# Antibody substitutions against ribosomal protein L18e

The target is 50S ribosomal protein L18e from unclassified Candidatus Micrarchaeota, possibly a single domain of it.

Target sequence: MALKIKSDNIVKKGEIISLVKRKLGAGRRLAALLNRPKRKGAGVNLWKIGKNSKQGDVVAVPGKVLSAGELSHSVTVAAFAFSAGAKQKLEKAGCKCIALSQLGEKELKAAKIII

Starting antibody Fv, numbered sequentially along each chain: VH: DVQLQESGPSLVKPSQTLSLTCSVTGDSVSSGFWSWIRKFPGNRLEYMGYVLGDENTYYNPSLKSRISITRDTSKNQYYLDLNSVTTEDTATYYCANLNRGYWGQGTLVTVSA VL: DIVLTQSPATLSVTPGNSVSLSCRASQSVSDYVHWYQQKSHESPRLLIKYGSNLESGIPSRFRGRGRGTRFRLSINSVETEDFGMYFCQQSYNLLETFGGGTKLEIK

All structures and binding effects here are computed predictions, not experimental findings.

## Heavy-chain CDR-H2

Q: In round 1, does changing heavy-chain leucine 52 to phenylalanine weaken or strengthen the predicted grip?

A: It weakens it greatly, so the starting design remains the incumbent, the best so far. Leu52 rests against target loop residues Gly56 and Ser74, whereas the variant cannot be placed with confidence. A rigid ring may be too bulky here.

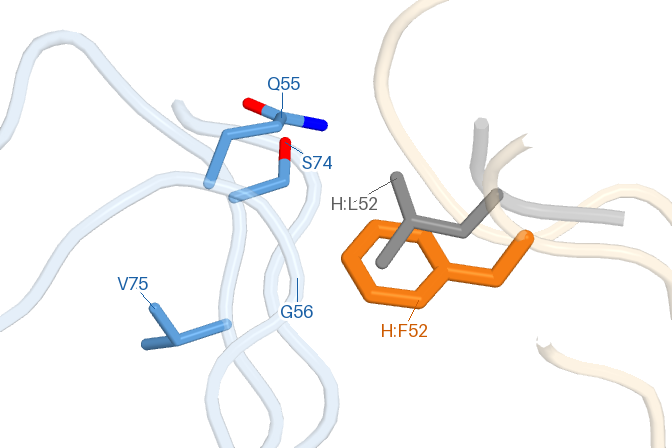
Heavy-chain leucine 52 to phenylalanine near target Gly56 and Ser74, with the old side chain gray, the new one orange and target residues blue. These views use one predicted model apiece and draw its polar contacts as dashes; the description keeps to bonds found in a majority of the models.

Q: Round 2 changes heavy-chain tyrosine 50 to asparagine. True or false: variant and incumbent are predicted to bind about equally?

A: False; the variant is predicted to bind far worse and is dropped. Tyr50 lies against target Lys96, and without it no reliable pose emerges. Short, polar asparagine probably cannot cover the lysine's hydrocarbon stem as a ring does.

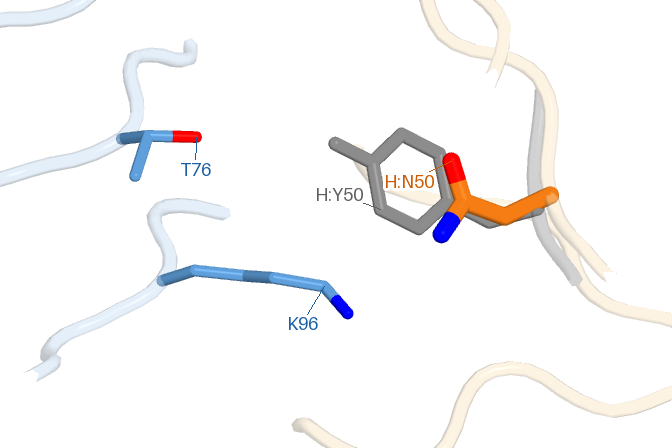
Heavy-chain tyrosine 50 to asparagine, with target Thr76 and Lys96.

## CDR-H1 and CDR-L2

Q: Round 3 changes heavy-chain phenylalanine 33 to tyrosine and light-chain tyrosine 50 to threonine. Does this affect binding at all?

A: Yes, predicted binding weakens sharply, and the incumbent stays. Phe33 nestles against target Val75, Gly94, Cys95 and Lys96. Light-chain Tyr50 leans on target Lys87 and Glu91 and hydrogen-bonds to the latter. The variant has no dependable placement. The added hydroxyl at 33 or the lost ring at 50 could be responsible.

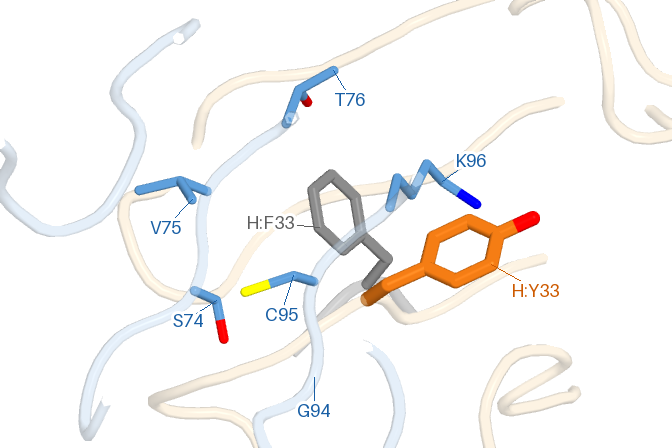
Heavy-chain phenylalanine 33 to tyrosine, overlaid on the earlier pose near target Val75, Gly94, Cys95 and Lys96.

Q: In round 4, how would the binder fare with light-chain tyrosine 50 to glutamine alone?

A: Likely far worse than the incumbent, which stands. The model finds no convincing pose. Glutamine can still donate a hydrogen bond, so the result suggests that the ring's broad contact with target helix residues Lys87 and Glu91 matters too.

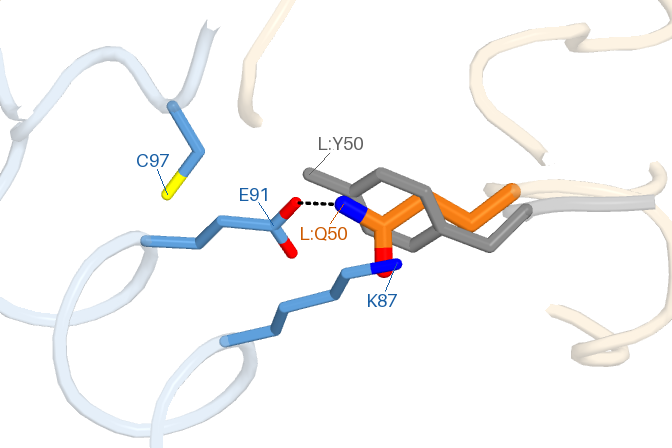
Light-chain tyrosine 50 to glutamine, with target Lys87, Glu91 and Cys97.

## CDR-L1 and CDR-L3

Q: Round 5 changes light-chain serine 30 to arginine and light-chain asparagine 93 to glycine. Is the predicted grip weaker or stronger?

A: Stronger, and the variant becomes the incumbent. Ser30 has no lasting contact, but the longer Arg30 reaches target Val11 and hydrogen-bonds to the backbone of target Phe80. Gly93 gives up asparagine's packing and hydrogen bond with target Gln102, only grazing that residue and Ile98. Heavy-chain Arg100 also loses its bond to the target Lys92 backbone. Arginine's reach plausibly outweighs these losses, though neither substitution is tested alone.

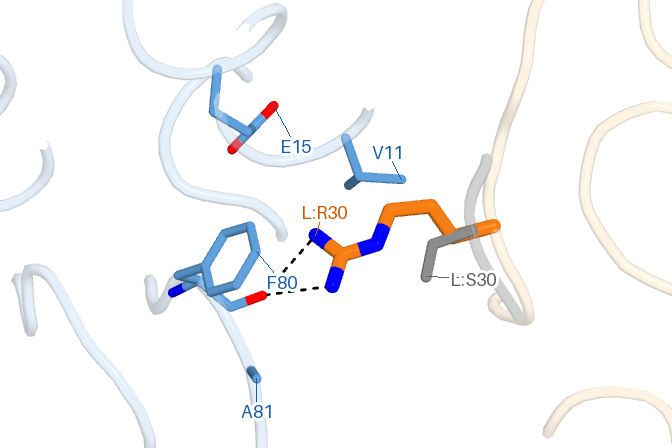
Light-chain serine 30 to arginine, with target Val11, Glu15, Phe80 and Ala81.

## The heavy-chain loops

Q: Round 6 changes heavy-chain serine 30 to aspartate and heavy-chain asparagine 99 to proline. True or false: predicted binding stays about the same?

A: False; the variant is predicted to bind better, and both substitutions carry forward. Position 30 keeps its backbone hydrogen bond to target Gln55. In CDR-H3, Pro99 trades asparagine's bond to the target Cys95 backbone for packing against target Glu91 and Cys95. Heavy-chain Arg100 gains contact with target Gly94, as does light-chain Leu94 with target Lys96. Proline may stiffen the loop in a useful shape, but the credit belongs to the pair.

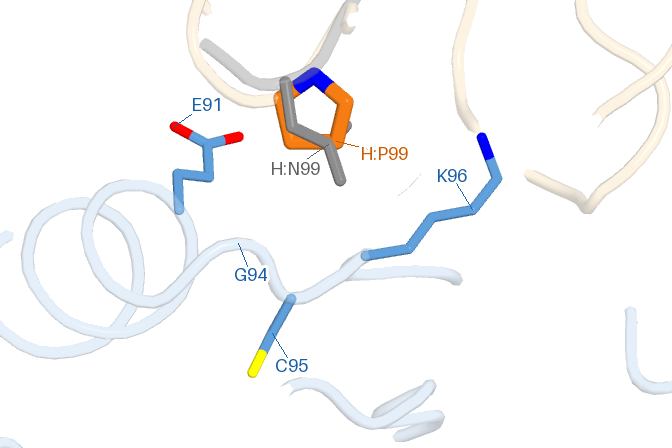
Heavy-chain asparagine 99 to proline, with target Glu91, Gly94, Cys95 and Lys96.

Q: In round 7, does heavy-chain phenylalanine 33 to histidine do anything to binding?

A: Yes, it strengthens predicted binding, giving a new incumbent. Phe33 only packs, at this stage against target Val75, Thr76, Cys95 and Lys96. His33 keeps the Cys95 and Lys96 contacts and hydrogen-bonds to target Thr76 and the Gly94 backbone. Heavy-chain Leu52 also picks up contact with target Ser74 and Val75. A compact ring with nitrogens seems to satisfy polar groups that phenylalanine cannot.

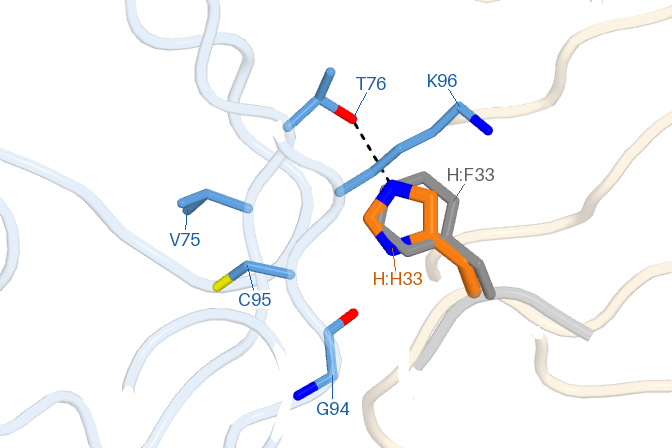
Heavy-chain phenylalanine 33 to histidine, with target Thr76, Gly94, Cys95 and Lys96.

Q: In round 8, how would the binder fare with heavy-chain glycine 53 to tyrosine?

A: Likely far worse, so the incumbent holds. Gly53 in CDR-H2 skims target Gln55, while Tyr53 only brushes the helix residue Glu91 elsewhere on the target. Heavy-chain Arg100 loses its contacts with target Ala93 and Gly94. The large ring may force the antibody to sit differently.

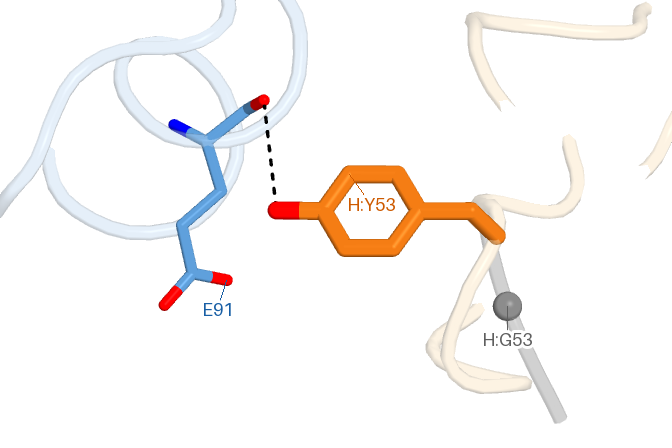
Heavy-chain glycine 53 to tyrosine near target Glu91, with the old binder overlaid on the new pose.

## Contacts across both chains

Q: Round 9 changes heavy-chain asparagine 56 to glutamine and light-chain aspartate 31 to tryptophan. Does the predicted grip weaken or strengthen?

A: It weakens greatly, and neither is kept. Asn56 touches target Gly56 and hydrogen-bonds to its backbone, while Asp31 forms a salt bridge with target Lys87. The variant's position is uncertain. Glutamine may overshoot its partner, and tryptophan has no charge to offer the lysine; either could explain the loss.

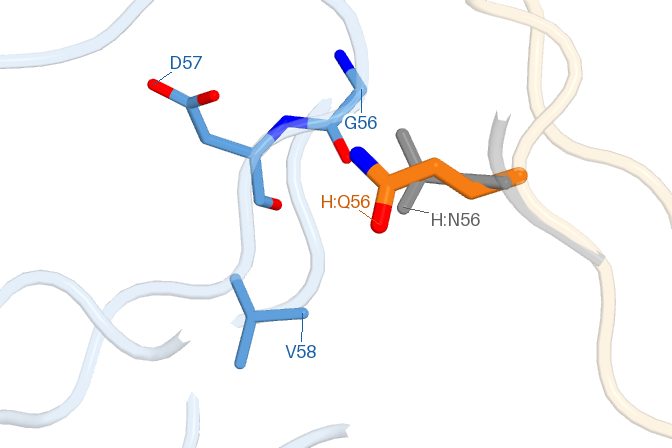
Heavy-chain asparagine 56 to glutamine, overlaid on the earlier pose near target Gly56, Asp57 and Val58.

Q: Round 10 changes light-chain tyrosine 50 to arginine. True or false: variant and incumbent are predicted to bind about equally?

A: False; predicted binding is far worse, and tyrosine stays. Arginine could in principle pair with target Glu91, but it would also bring positive charge close to target Lys87, and no trustworthy pose appears. As with glutamine, a flexible polar side chain seems a poor replacement for the ring.

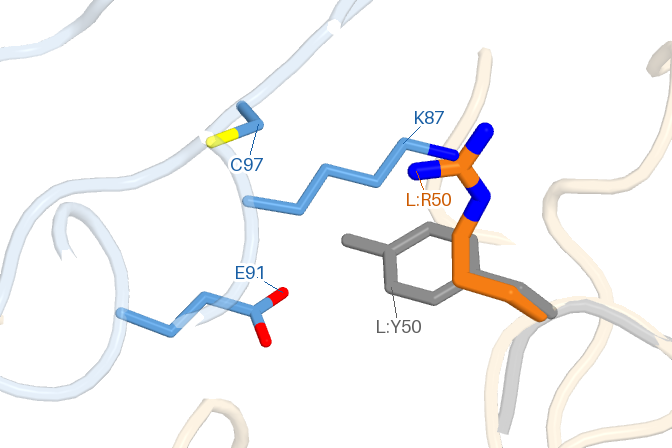
Light-chain tyrosine 50 to arginine, overlaid on the earlier pose near target Lys87 and Glu91.

Q: Round 11 changes heavy-chain leucine 52 to alanine and light-chain glycine 93 to serine. Is binding affected?

A: Yes, it is predicted to weaken greatly, leaving the incumbent in place. Leu52 covers target Gly56, Ser74 and Val75, but Ala52 merely grazes target Glu91 and Lys92. Position 93 moves from faint contact with target Lys96, Ile98 and Gln102 to faint contact with Lys89. Heavy-chain Asp30, Thr57 and Pro99 lose their hold on target Gln55, Lys106 and Glu91, respectively. Alanine may be too small to anchor CDR-H2, though serine could contribute.

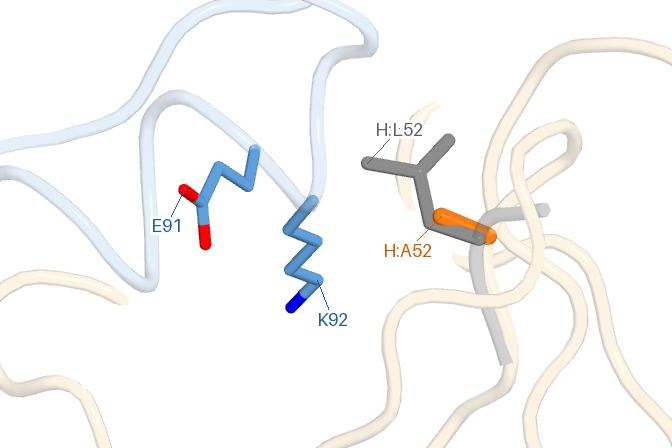
Heavy-chain leucine 52 to alanine near target Glu91 and Lys92, with the old binder overlaid on the new pose.

Q: In round 12, how would the binder fare with light-chain aspartate 31 to valine and light-chain leucine 94 to glutamine?

A: Likely far worse, and the pair is discarded. Asp31's salt bridge with target Lys87 disappears, as does Leu94's packing against target Lys96, Ile98 and Glu107. Neither replacement finds a stable partner. The pose shifts, separating heavy-chain Tyr50 from target Lys96 and heavy-chain Arg100 from target Ala93. Lost charge, lost hydrophobic contact or both may be the cause.

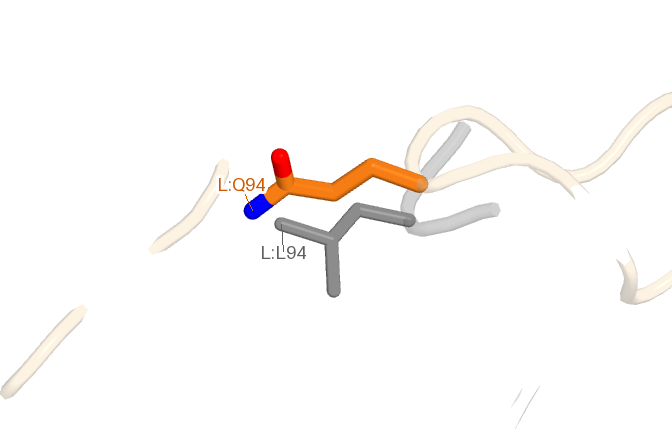
Light-chain leucine 94 to glutamine, with the old binder overlaid on the new pose and no target residue close enough to draw.

## CDR-H1

Q: In round 13, does heavy-chain serine 31 to threonine weaken or strengthen the predicted grip?

A: Neither; it is essentially unchanged, so the incumbent keeps serine. Ser31 lightly touches target Gln55 and Ser74. Thr31, with its extra methyl, settles against Gln55, and heavy-chain Leu52 gains a backbone hydrogen bond to that same residue. The new contacts do not explain why there is no benefit.

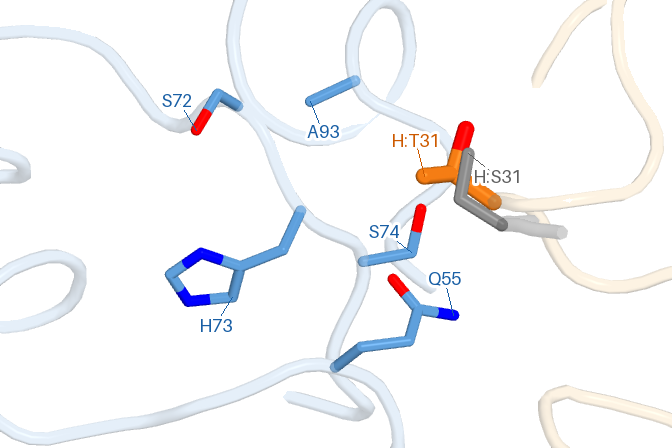
Heavy-chain serine 31 to threonine, with target Gln55 and Ser74.

## The light-chain loops and their heavy-chain partners

Q: Round 14 changes light-chain tyrosine 50 to methionine and light-chain serine 91 to valine. True or false: predicted binding stays about the same?

A: False; it is predicted to be far worse, and the incumbent remains. No clear binding pose is found. Methionine lacks both the ring and the hydroxyl that Tyr50 presents to target Lys87 and Glu91. Ser91 only skims target Cys97 and Ile98, but branched valine might add crowding.

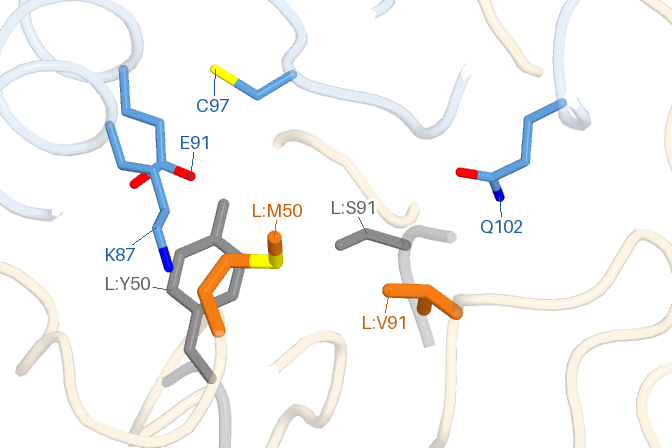
Light-chain tyrosine 50 to methionine and serine 91 to valine, with target Lys87, Glu91, Cys97 and Gln102.

Q: Round 15 changes heavy-chain arginine 100 to threonine and light-chain tyrosine 32 to arginine. Does this do anything to binding?

A: Yes, predicted binding drops sharply, and neither carries forward. Arg100 hydrogen-bonds to the backbone of target Lys92 and Ala93 and lies against Gly94, while Tyr32 covers target Ile98. The variant cannot be reliably positioned. Threonine may lack the reach, and arginine places charge beside a hydrophobic residue; their effects cannot be separated.

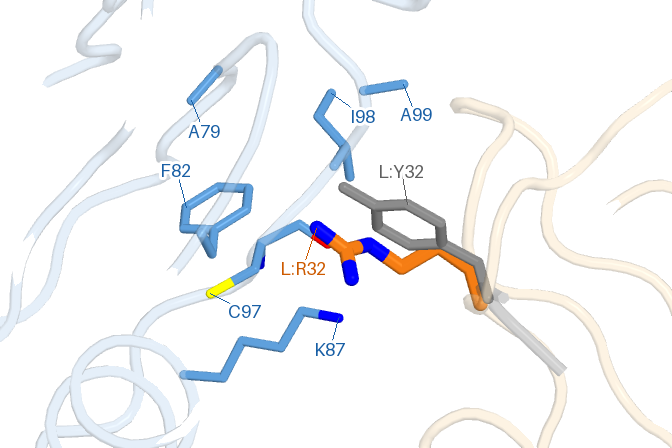
Light-chain tyrosine 32 to arginine, overlaid on the earlier pose near target Phe82, Lys87 and Ile98.

Q: In round 16, how would the binder fare with heavy-chain aspartate 30 to tyrosine and light-chain glycine 93 to methionine?

A: Likely far worse, so the incumbent is retained. Asp30 binds target Gln55 through a backbone hydrogen bond, and Gly93 just brushes target Lys96, Ile98 and Gln102. The variant yields no credible pose. Added bulk is a possible cause, but these contacts do not settle it.

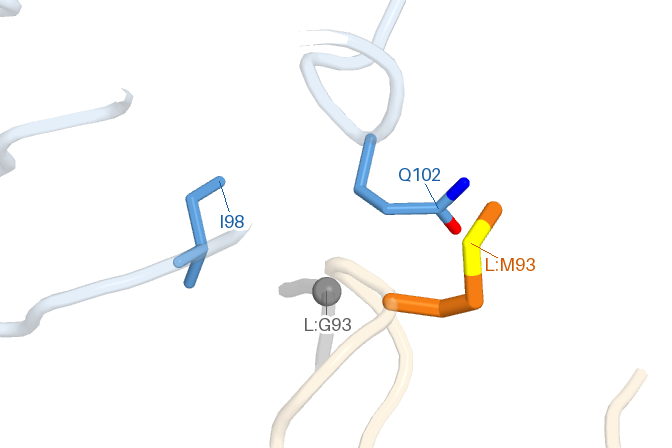
Light-chain glycine 93 to methionine, overlaid on the earlier pose near target Ile98 and Gln102.

## What the target wants

The best design is the round 7 incumbent, predicted to bind far better than the start, with a confidently modelled interface. It carries heavy-chain Asp30, His33 and Pro99 and light-chain Arg30 and Gly93.

Its sequence: VH: DVQLQESGPSLVKPSQTLSLTCSVTGDSVDSGHWSWIRKFPGNRLEYMGYVLGDENTYYNPSLKSRISITRDTSKNQYYLDLNSVTTEDTATYYCANLPRGYWGQGTLVTVSA VL: DIVLTQSPATLSVTPGNSVSLSCRASQSVRDYVHWYQQKSHESPRLLIKYGSNLESGIPSRFRGRGRGTRFRLSINSVETEDFGMYFCQQSYGLLETFGGGTKLEIK

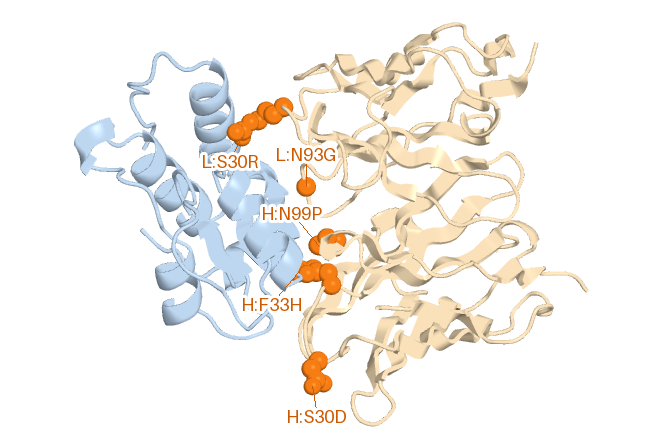
The final complex, with the target pale blue, the binder pale orange and side chains that differ from the start as orange spheres.

The predictions favor tyrosine at position 50 of both chains, the heavy-chain ring against target Lys96 and the light-chain ring against target Lys87 and Glu91. They also favor a small polar ring at heavy-chain 33, a mid-sized aliphatic side chain at heavy-chain 52 and glycine at heavy-chain 53.

Paired substitutions give less certain support to the rest. In the light chain, they favor long Arg30 reaching the target Phe80 backbone, acidic Asp31 facing target Lys87, Tyr32 and Leu94 covering target Ile98, and small Gly93. In the heavy chain, they favor Asp30 and Asn56 at the target's Gln55–Gly56 loop, with Pro99 and Arg100 along its Glu91–Cys95 stretch.

Light-chain Lys49 and Glu96 form modelled salt bridges with target Glu91 and Lys96, respectively, and light-chain Tyr92 engages target Glu15, Ala99 and Gln102, but none of these positions is varied.

The predictions argue against replacing either Tyr50 with a non-aromatic residue, putting large rings at heavy-chain 52 or 53 and, more tentatively, removing the negative charge opposite target Lys87.